Researcher: The target is a Veillonella protein containing a phage replisome organiser N-terminal domain, and the sequence used is: MSVLCEDDVIREQAVEKCNQLTQAGEKCNFTIIHNQMRKAKGLPPIYDDNVIDDTKEKELTKDDKQAYFWWKFKHDFFDDIGIKRLSKLTNGDTLILLYVKLINLSLKRNGYICYEGTGIDLIEELSLHLDRDIEECRELIEKSEKYNLVTLTDNNETIYINSFNTYTGVDDAKTRMRNSRERNKQQKAF

The starting binder is a nanobody: QVQLQESGGGLVQAGGSLRLSCTTSGRTLLLYPLSWFRQAPGEEREFVGAIEGTGGKTYYADSVKGRFTISRDNAKNTFYLQMNSLKTEDTAVYYCAASLSSRSMYEAGGSAYWGQGTQVTVSS

Computed backbone of the complex, before any changes:
């Protein structure tokens, strides 16, 4: 299992802990909890503890939460040059549908699809998830990587959806949250 | 489709080393499980070793384990067999092969694409 996929599990646990604390009315500093859980696993911290202000509550963002259940199918989806290149292949309509299914699979891990060991390799696992034969899945990943729709890492055992933030609107959410925090600072009673 | 070509074979003294290469023209080997087989005269093709299409895990026949090393360079679309401490019983035609699944890379009948073979002769 790759380092990124291992940290995804730890991140999910840290998010759950913060949600439990918030529901109980307690303050949560996600960065501190995440680093503590990494330390318990023998991993280095993501952030230096000395730079973290542990007196401040840190509000979770969409990047801190790893469970998405939907994504935005924008009007310009088919204008993407990678999608246009897929569409020109003999089986391009099928490959585009399968790419959409890859986006769905990536939602639970913040844009990543990881080899989990339920098949002999990543391609066989994908054939089970997509209900397609192994060669179709190999072609899907090969062409998607070639056309810059995905990135392969961890000795080709991890797939990242390159436009994930565009599909889920993560950048728009960060902008809205930043704007809201600046208005709250101007209006703050405390 | 996938067309494989071996190179690097030849004559070598026992105890010596040789590196075989396998390349393709026209298609990438990026995600294919890849295997080396060998065939001595009058014998069936024998599994030598393999590398998975993803994950980089390698597997070897007991007769070559510790002496042979398999690697791939995806950027060069090349698959290697490093053979060390060669013995006369290693004399054979060596074939590279690509399989459709990592489940079938151990058996010659499970390979979809084959190279033409390269002769390795180990003299005493």
């Amino acid at each position: 299992m790759s380092v990124l996929c291992e940290d995804d599990v730890i991140r999910e646990q840290a998010v759950e802990k913060c949600n439990q604390l918030t529901q109980a009315g307690e303050k949560c500093n996600f960065t501190i909890i995440h680093n503590q859980m990494r330390k318990a696993k023998g991993l280095p911290p993501i952030y230096d503890d000395n730079v973290i202000d542990d007196t401040k509550e840190k509000e979770l963002t969409k990047d801190d939460k790893q469970a998405y259940f939907w994504w935005k199918f924008k009007h310009d989806f088919f204008d993407d040059i990678g999608i246009k290149r897929l569409s020109k292949l003999t089986n391009g309509d099928t490959l585009i549908l399968l790419y959409v299914k890859l986006i769905n699979l990536s939602l639970k891990r913040n844009g990543y699809i990881c080899y989990e060991g339920t098949g002999i390799d990543l391609i066989e696992e994908l054939s089970l998830h997509l209900d397609r034969d192994i060669e179709e899945c190999r072609e899907l990943i090969e062409k998607s990587e070639k056309y810059n729709l995905v990135t392969l890492t961890d000795n080709n055992e991890t797939i990242y959806i390159n436009s994930f933030n565009t599909y889920t609107g993560v950048d728009d959410a960060k902008t809205r949250m930043r704007n809201s925090r600046e208005r709250n600072k101007q209006q703050k009673a405390f | 489709q996938v067309q494989l070509q071996e190179s690097g074979g030849g004559l070598v003294q026992a105890g010596g080393s040789l590196r075989l290469s396998c390349t393709t023209s026209g298609r990438t080997l990026l995600l294919y499980p890849l295997s080396w087989f060998r065939q001595a005269p009058g014998e069936e093709r024998e599994f030598v070793g393999a590398i998975e299409g993803t994950g980089g895990k390698t597997y070897y026949a007991d007769s070559v384990k510790g002496r042979f090393t398999i690697s791939r360079d995806n950027a060069k679309n090349t698959f290697y067999l490093q053979m060390n401490s060669l013995k006369t019983e290693d004399t054979a035609v060596y074939y590279c092969a690509a399989s459709l699944s990592s489940r079938s890379m151990y058996e010659a009948g499970g390979s979809a694409y084959w190279g033409q073979g390269t002769q390795v002769t180990v003299s005493s």

Where do they meet?

Modeller: Structures and binding changes alike are computed, not measured, reflecting how a structure prediction model rates each variant's interface. Numbering runs sequentially along each chain, without an antibody scheme.

The site combines helical target residues, including L122, E124, E135, R138, I141 and E142, with loop residues such as I120, D121, N155 and N156. The nanobody's CDR1 lies against R138, I141 and E142, its CDR2 meets L122, N155 and N156, and its CDR3 reaches from I120, D121 and E124 across to E135 and R138. This design is the current lead.

Researcher: In CDR3, R103 rests against target I120 and E124 and forms a salt bridge with the latter. What does R103->H do?

Modeller: It is predicted to weaken binding. The variant cannot be placed reliably on the target, so its contacts are unknown. Histidine is shorter and mostly uncharged, and probably cannot maintain the salt bridge.

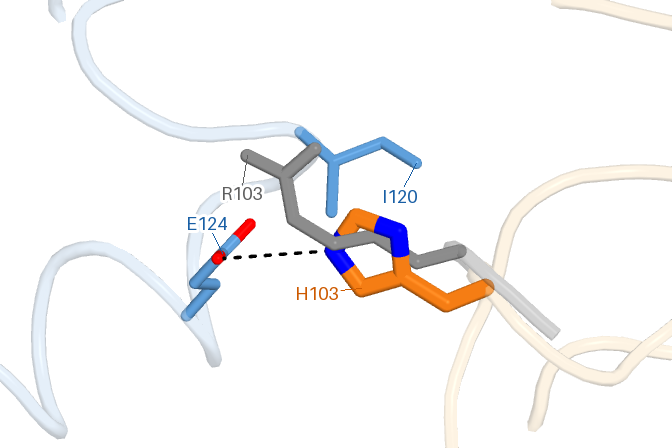
R103->H beside target I120 and E124, with the old side chain gray, the new one orange and target residues blue. These views use one predicted model apiece and draw its polar contacts as dashes; only those that persist from model to model count as bonds in the text.

Researcher: And R103->K, facing the same target I120 and E124?

Modeller: That is computed to be highly unfavorable, more so than histidine, and it yields no dependable pose. Positive charge alone seems insufficient. Arginine's reach and flat guanidinium group, which can both pack and donate several hydrogen bonds, may be what suits this spot.

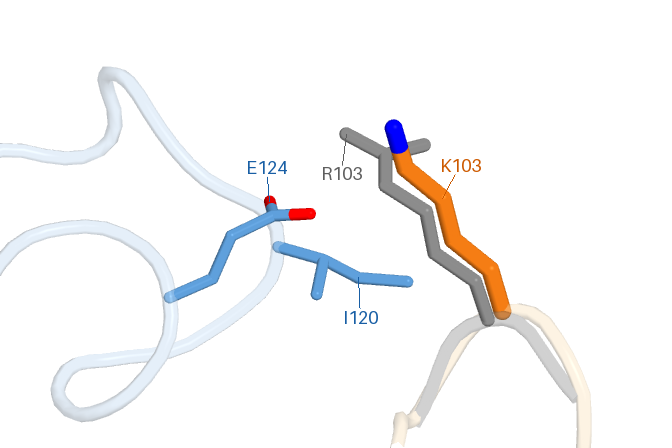
R103->K laid onto the earlier design's pose, with target I120 and E124.

Researcher: S101 in CDR3 only grazes target I134. What happens with S101->L?

Modeller: The calculation strongly disfavors it and leaves the binding arrangement uncertain. A nearby hydrophobic residue does not guarantee room for another, and leucine may crowd the interface or distort the loop.

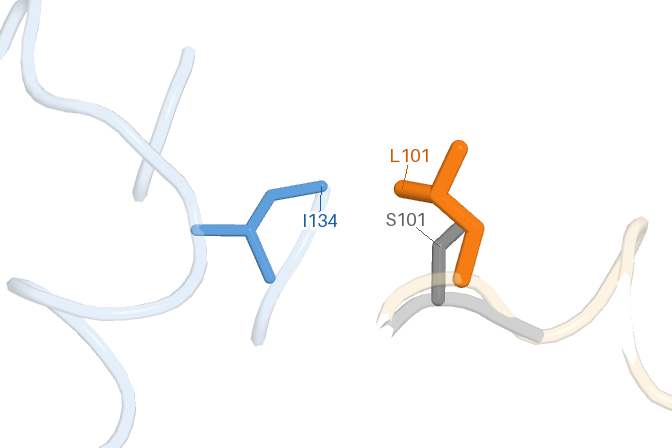
S101->L next to target I134.

Researcher: In CDR2, T54 hydrogen bonds to the backbone of target L122 and sits against L122 and N156. How does T54->S fare?

Modeller: The variant is predicted to bind more weakly, with no trustworthy placement. Serine retains the hydroxyl but lacks threonine's methyl group, which plausibly supplies packing and helps aim the hydrogen bond.

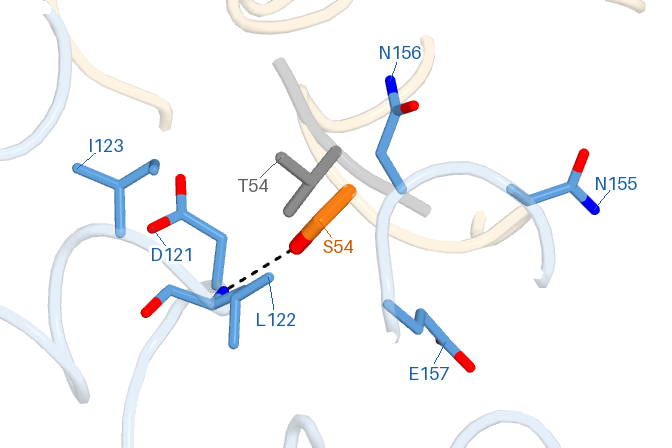
T54->S among target D121, L122, I123, N155, N156 and E157.

Researcher: Its neighbour G55 makes a backbone-to-backbone hydrogen bond with target N155. What about G55->Y?

Modeller: It is predicted to be strongly deleterious, and the new contacts cannot be assigned. Glycine allows close approach and unusual backbone angles, either of which this hydrogen bond might require.

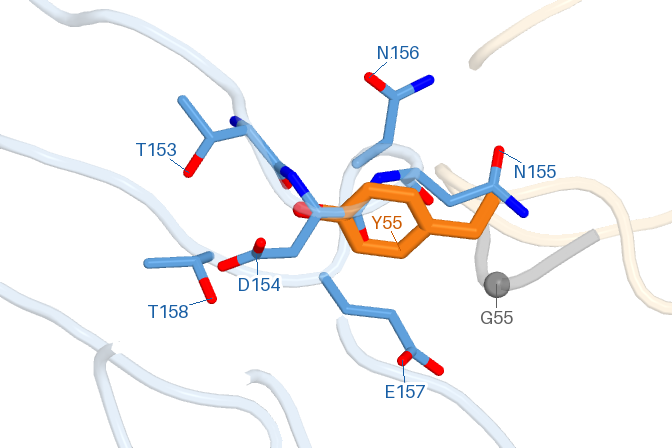
G55->Y superimposed on the earlier design's pose, beside target residues T153 through T158.

Researcher: Back in CDR3, where serine brushes target I134, what comes of S101->I?

Modeller: Predicted binding is much weaker, and the pose is unresolved. Leucine and isoleucine fare alike despite their different branching, which suggests that the position needs something small or polar.

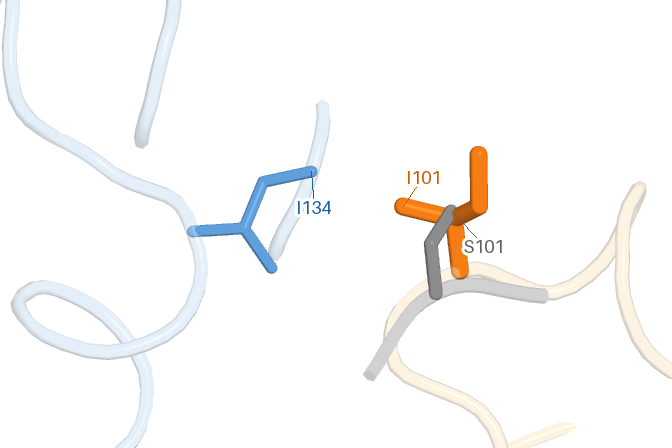
S101->I alongside target I134.

Researcher: L31 in CDR1 nestles among target R138, I141, E142 and N156, and its backbone hydrogen bonds to R138. What does L31->W do?

Modeller: The edit is computed to be very unfavorable. No reliable complex emerges, but leucine is already well surrounded, so a large indole probably cannot fit without displacing the backbone and its hydrogen bond.

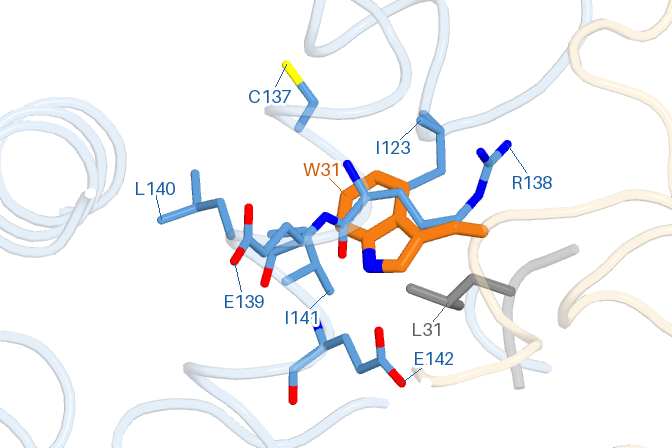
L31->W laid onto the earlier design's pose, near target I123, R138, I141 and E142.

Researcher: What about T54->R, replacing the threonine held against target L122 and N156?

Modeller: It is predicted to weaken binding greatly, leaving the geometry in doubt. A long, charged side chain seems a poor substitute where a compact one places its hydroxyl right against the target backbone.

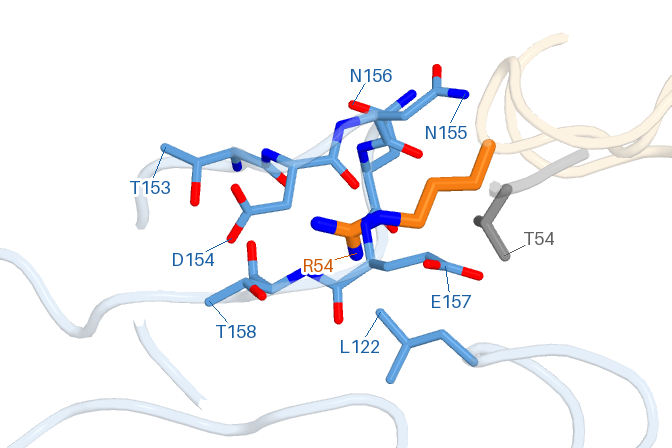
T54->R overlaid on the earlier design's pose, with target L122 and T153 through T158.

Researcher: And L31->Y, at the leucine lying against target R138, I141, E142 and N156?

Modeller: This is heavily disfavored by the calculation, again without a credible pose. Together with tryptophan, it suggests that the space accepts a branched aliphatic side chain more readily than a big, rigid ring.

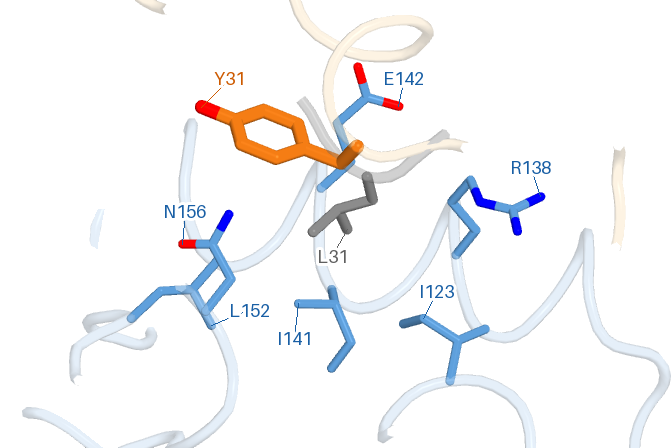
L31->Y placed on the earlier design's pose, among target I123, R138, I141, E142, L152 and N156.

Researcher: How does G55->T fare, at the glycine that pairs with the backbone of target N155?

Modeller: The variant is predicted to bind far more weakly, and its placement is uncertain. Threonine is much smaller than tyrosine, so even modest bulk, or the loss of glycine's backbone freedom, appears costly.

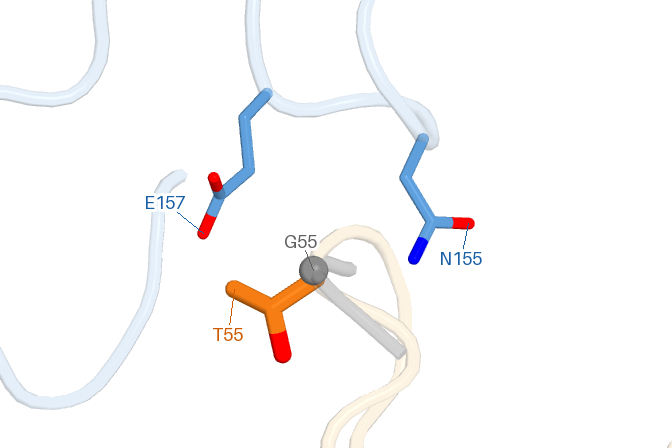
G55->T laid onto the earlier design's pose, with target N155 and E157.

Researcher: T54->V changes the residue that hydrogen bonds to target L122 and touches N156. What is the outcome?

Modeller: It is predicted to be strongly deleterious, with no contacts that can be trusted. Valine has nearly threonine's shape but no hydroxyl. Since serine costs less, the hydrogen bond probably matters most, with the methyl group also contributing.

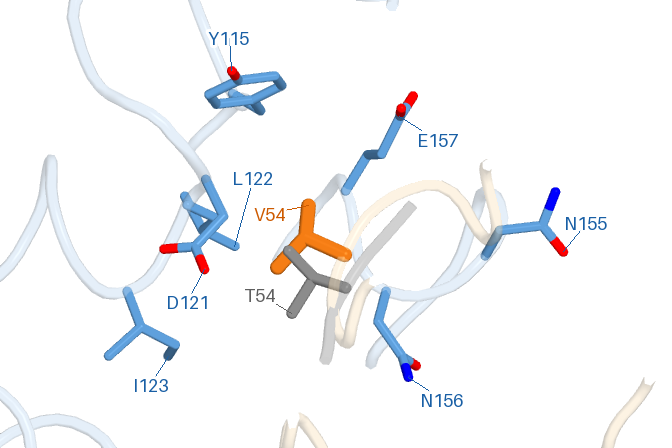
T54->V with target Y115, D121, L122, I123, N155, N156 and E157.

Researcher: S102 in CDR3 lies against target I120 and hydrogen bonds to D121. What does S102->Y give?

Modeller: A large loss in predicted binding, and no settled pose. Tyrosine also has a hydroxyl, but carries it much farther from the backbone, so it likely overshoots target D121 while its ring crowds the site.

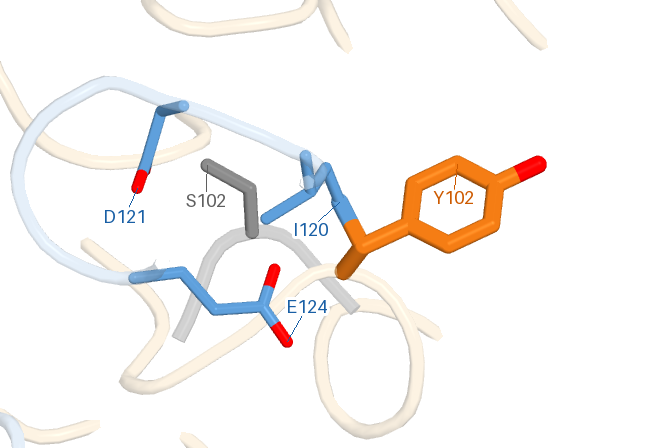
S102->Y beside target I120, D121 and E124.

Researcher: Y32 in CDR1 leans on target R138. What happens with Y32->W?

Modeller: It is predicted to strengthen binding, and this variant becomes the current lead. W32 keeps the contact with target R138 and adds a hydrogen bond to E142. Elsewhere, binder S101 now packs against target I134. The indole plausibly offers the arginine a broad face while presenting its NH to the glutamate.

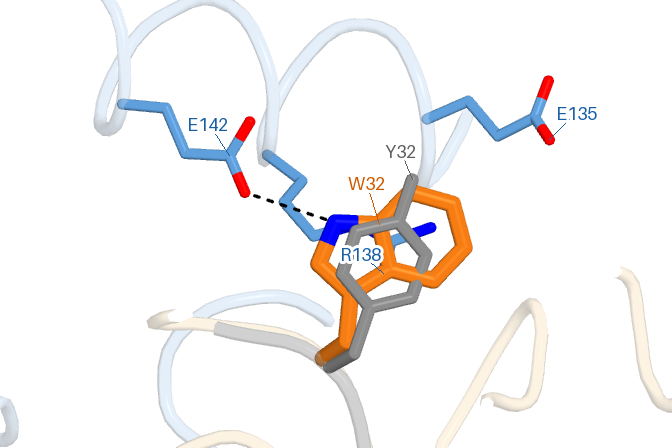
Y32->W with target E135, R138 and E142.

Researcher: E52 in CDR2 makes only glancing contact with target I120 and D121. What does E52->I do in the current lead?

Modeller: The edit is predicted to be beneficial and is carried forward with W32. I52 packs against target D121. Removing a negative charge beside that aspartate probably relieves repulsion, although this variant cannot separate that effect from the added packing.

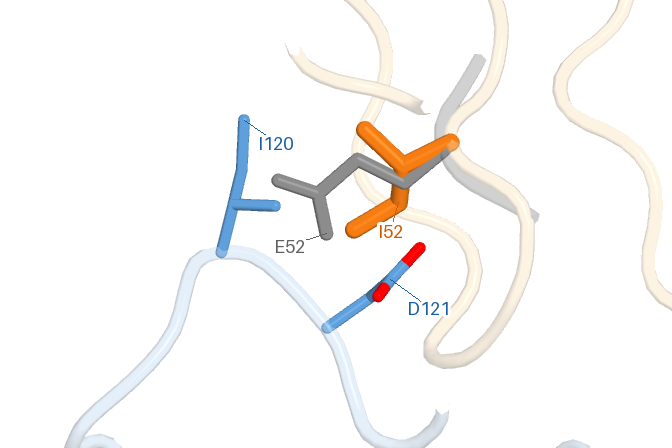
E52->I near target I120 and D121.

Researcher: L30 in CDR1 skims target E142, E145, L152 and N156. How about L30->S?

Modeller: It is favored by the calculation, so S30 joins W32 and I52 in the current lead. The serine only brushes target N156, and binder L31 loses its packing against target E142. These contacts do not explain the gain.

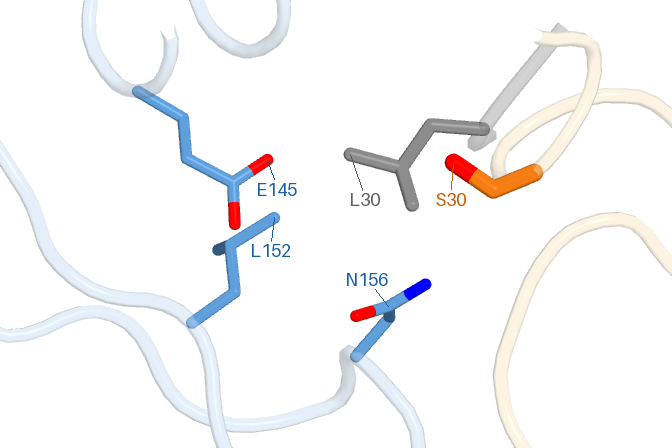
L30->S with target E145, L152 and N156.

Researcher: In this background, T54 still hydrogen bonds to target L122 and contacts N156. What does T54->R do here?

Modeller: It is again computed to be highly unfavorable, with no reliable placement, so threonine stays. The edits elsewhere apparently leave the need for a compact hydroxyl-bearing residue unchanged.

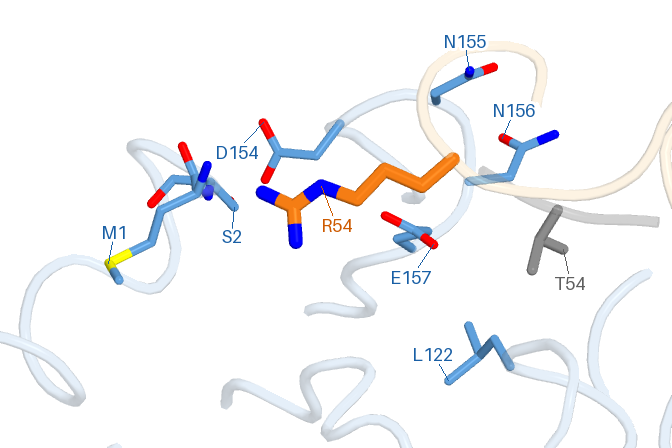
T54->R laid onto the earlier design's pose, near target M1, S2, L122 and D154 through E157.

Researcher: In the current lead, L100 of CDR3 hydrogen bonds through its backbone to target R138. What about L100->I?

Modeller: It is predicted to be neutral, and leucine is retained. I100 keeps the backbone bond and adds packing against target E135. The important interaction may be the backbone's, which either residue can supply, and an extra contact need not bring a gain.

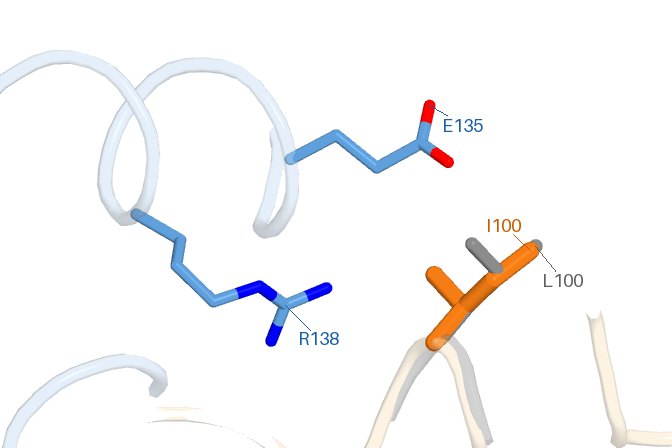
L100->I beside target E135 and R138.

Researcher: Which design ranks best overall?

Modeller: The one combining Y32->W, E52->I and L30->S. It is predicted to bind far more tightly than the starting nanobody, and its interface is modelled with confidence.

Its sequence is: QVQLQESGGGLVQAGGSLRLSCTTSGRTLSLWPLSWFRQAPGEEREFVGAIIGTGGKTYYADSVKGRFTISRDNAKNTFYLQMNSLKTEDTAVYYCAASLSSRSMYEAGGSAYWGQGTQVTVSS

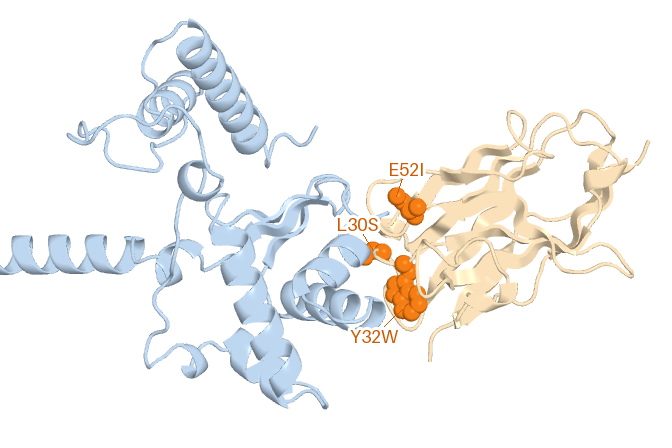
The whole final complex, with the target pale blue, the binder pale orange and side chains that differ from the start as orange spheres.

Researcher: What does this target want from a binder?

Modeller: Around target R138, the predictions favor backbone hydrogen bonds from binder positions 31 and 100. Leucine at 31 fits against target R138, I141, L152 and N156, while leucine and isoleucine serve about equally at 100. Tryptophan at 32 covers target R138 and hydrogen bonds to E142, which also forms a salt bridge with binder R27 in the final model.

In CDR2, they favor threonine at 54 to bond with the backbone of target L122, and glycine at 55 to approach target N155. The backbone of binder G53 also bonds to target D121. In CDR3, they favor serine at 101, serine at 102 for target D121, and arginine at 103 for target I120 and E124. At the margins, isoleucine is preferred to glutamate at binder position 52, and serine to leucine at 30.

The predictions argue against large aromatics at binder positions 31 and 102, bulky aliphatic residues at 101, and replacing the glycine at 55. Even conservative swaps are disfavored where the polar geometry appears precise, so serine and valine are best avoided at 54, as are lysine and histidine at 103.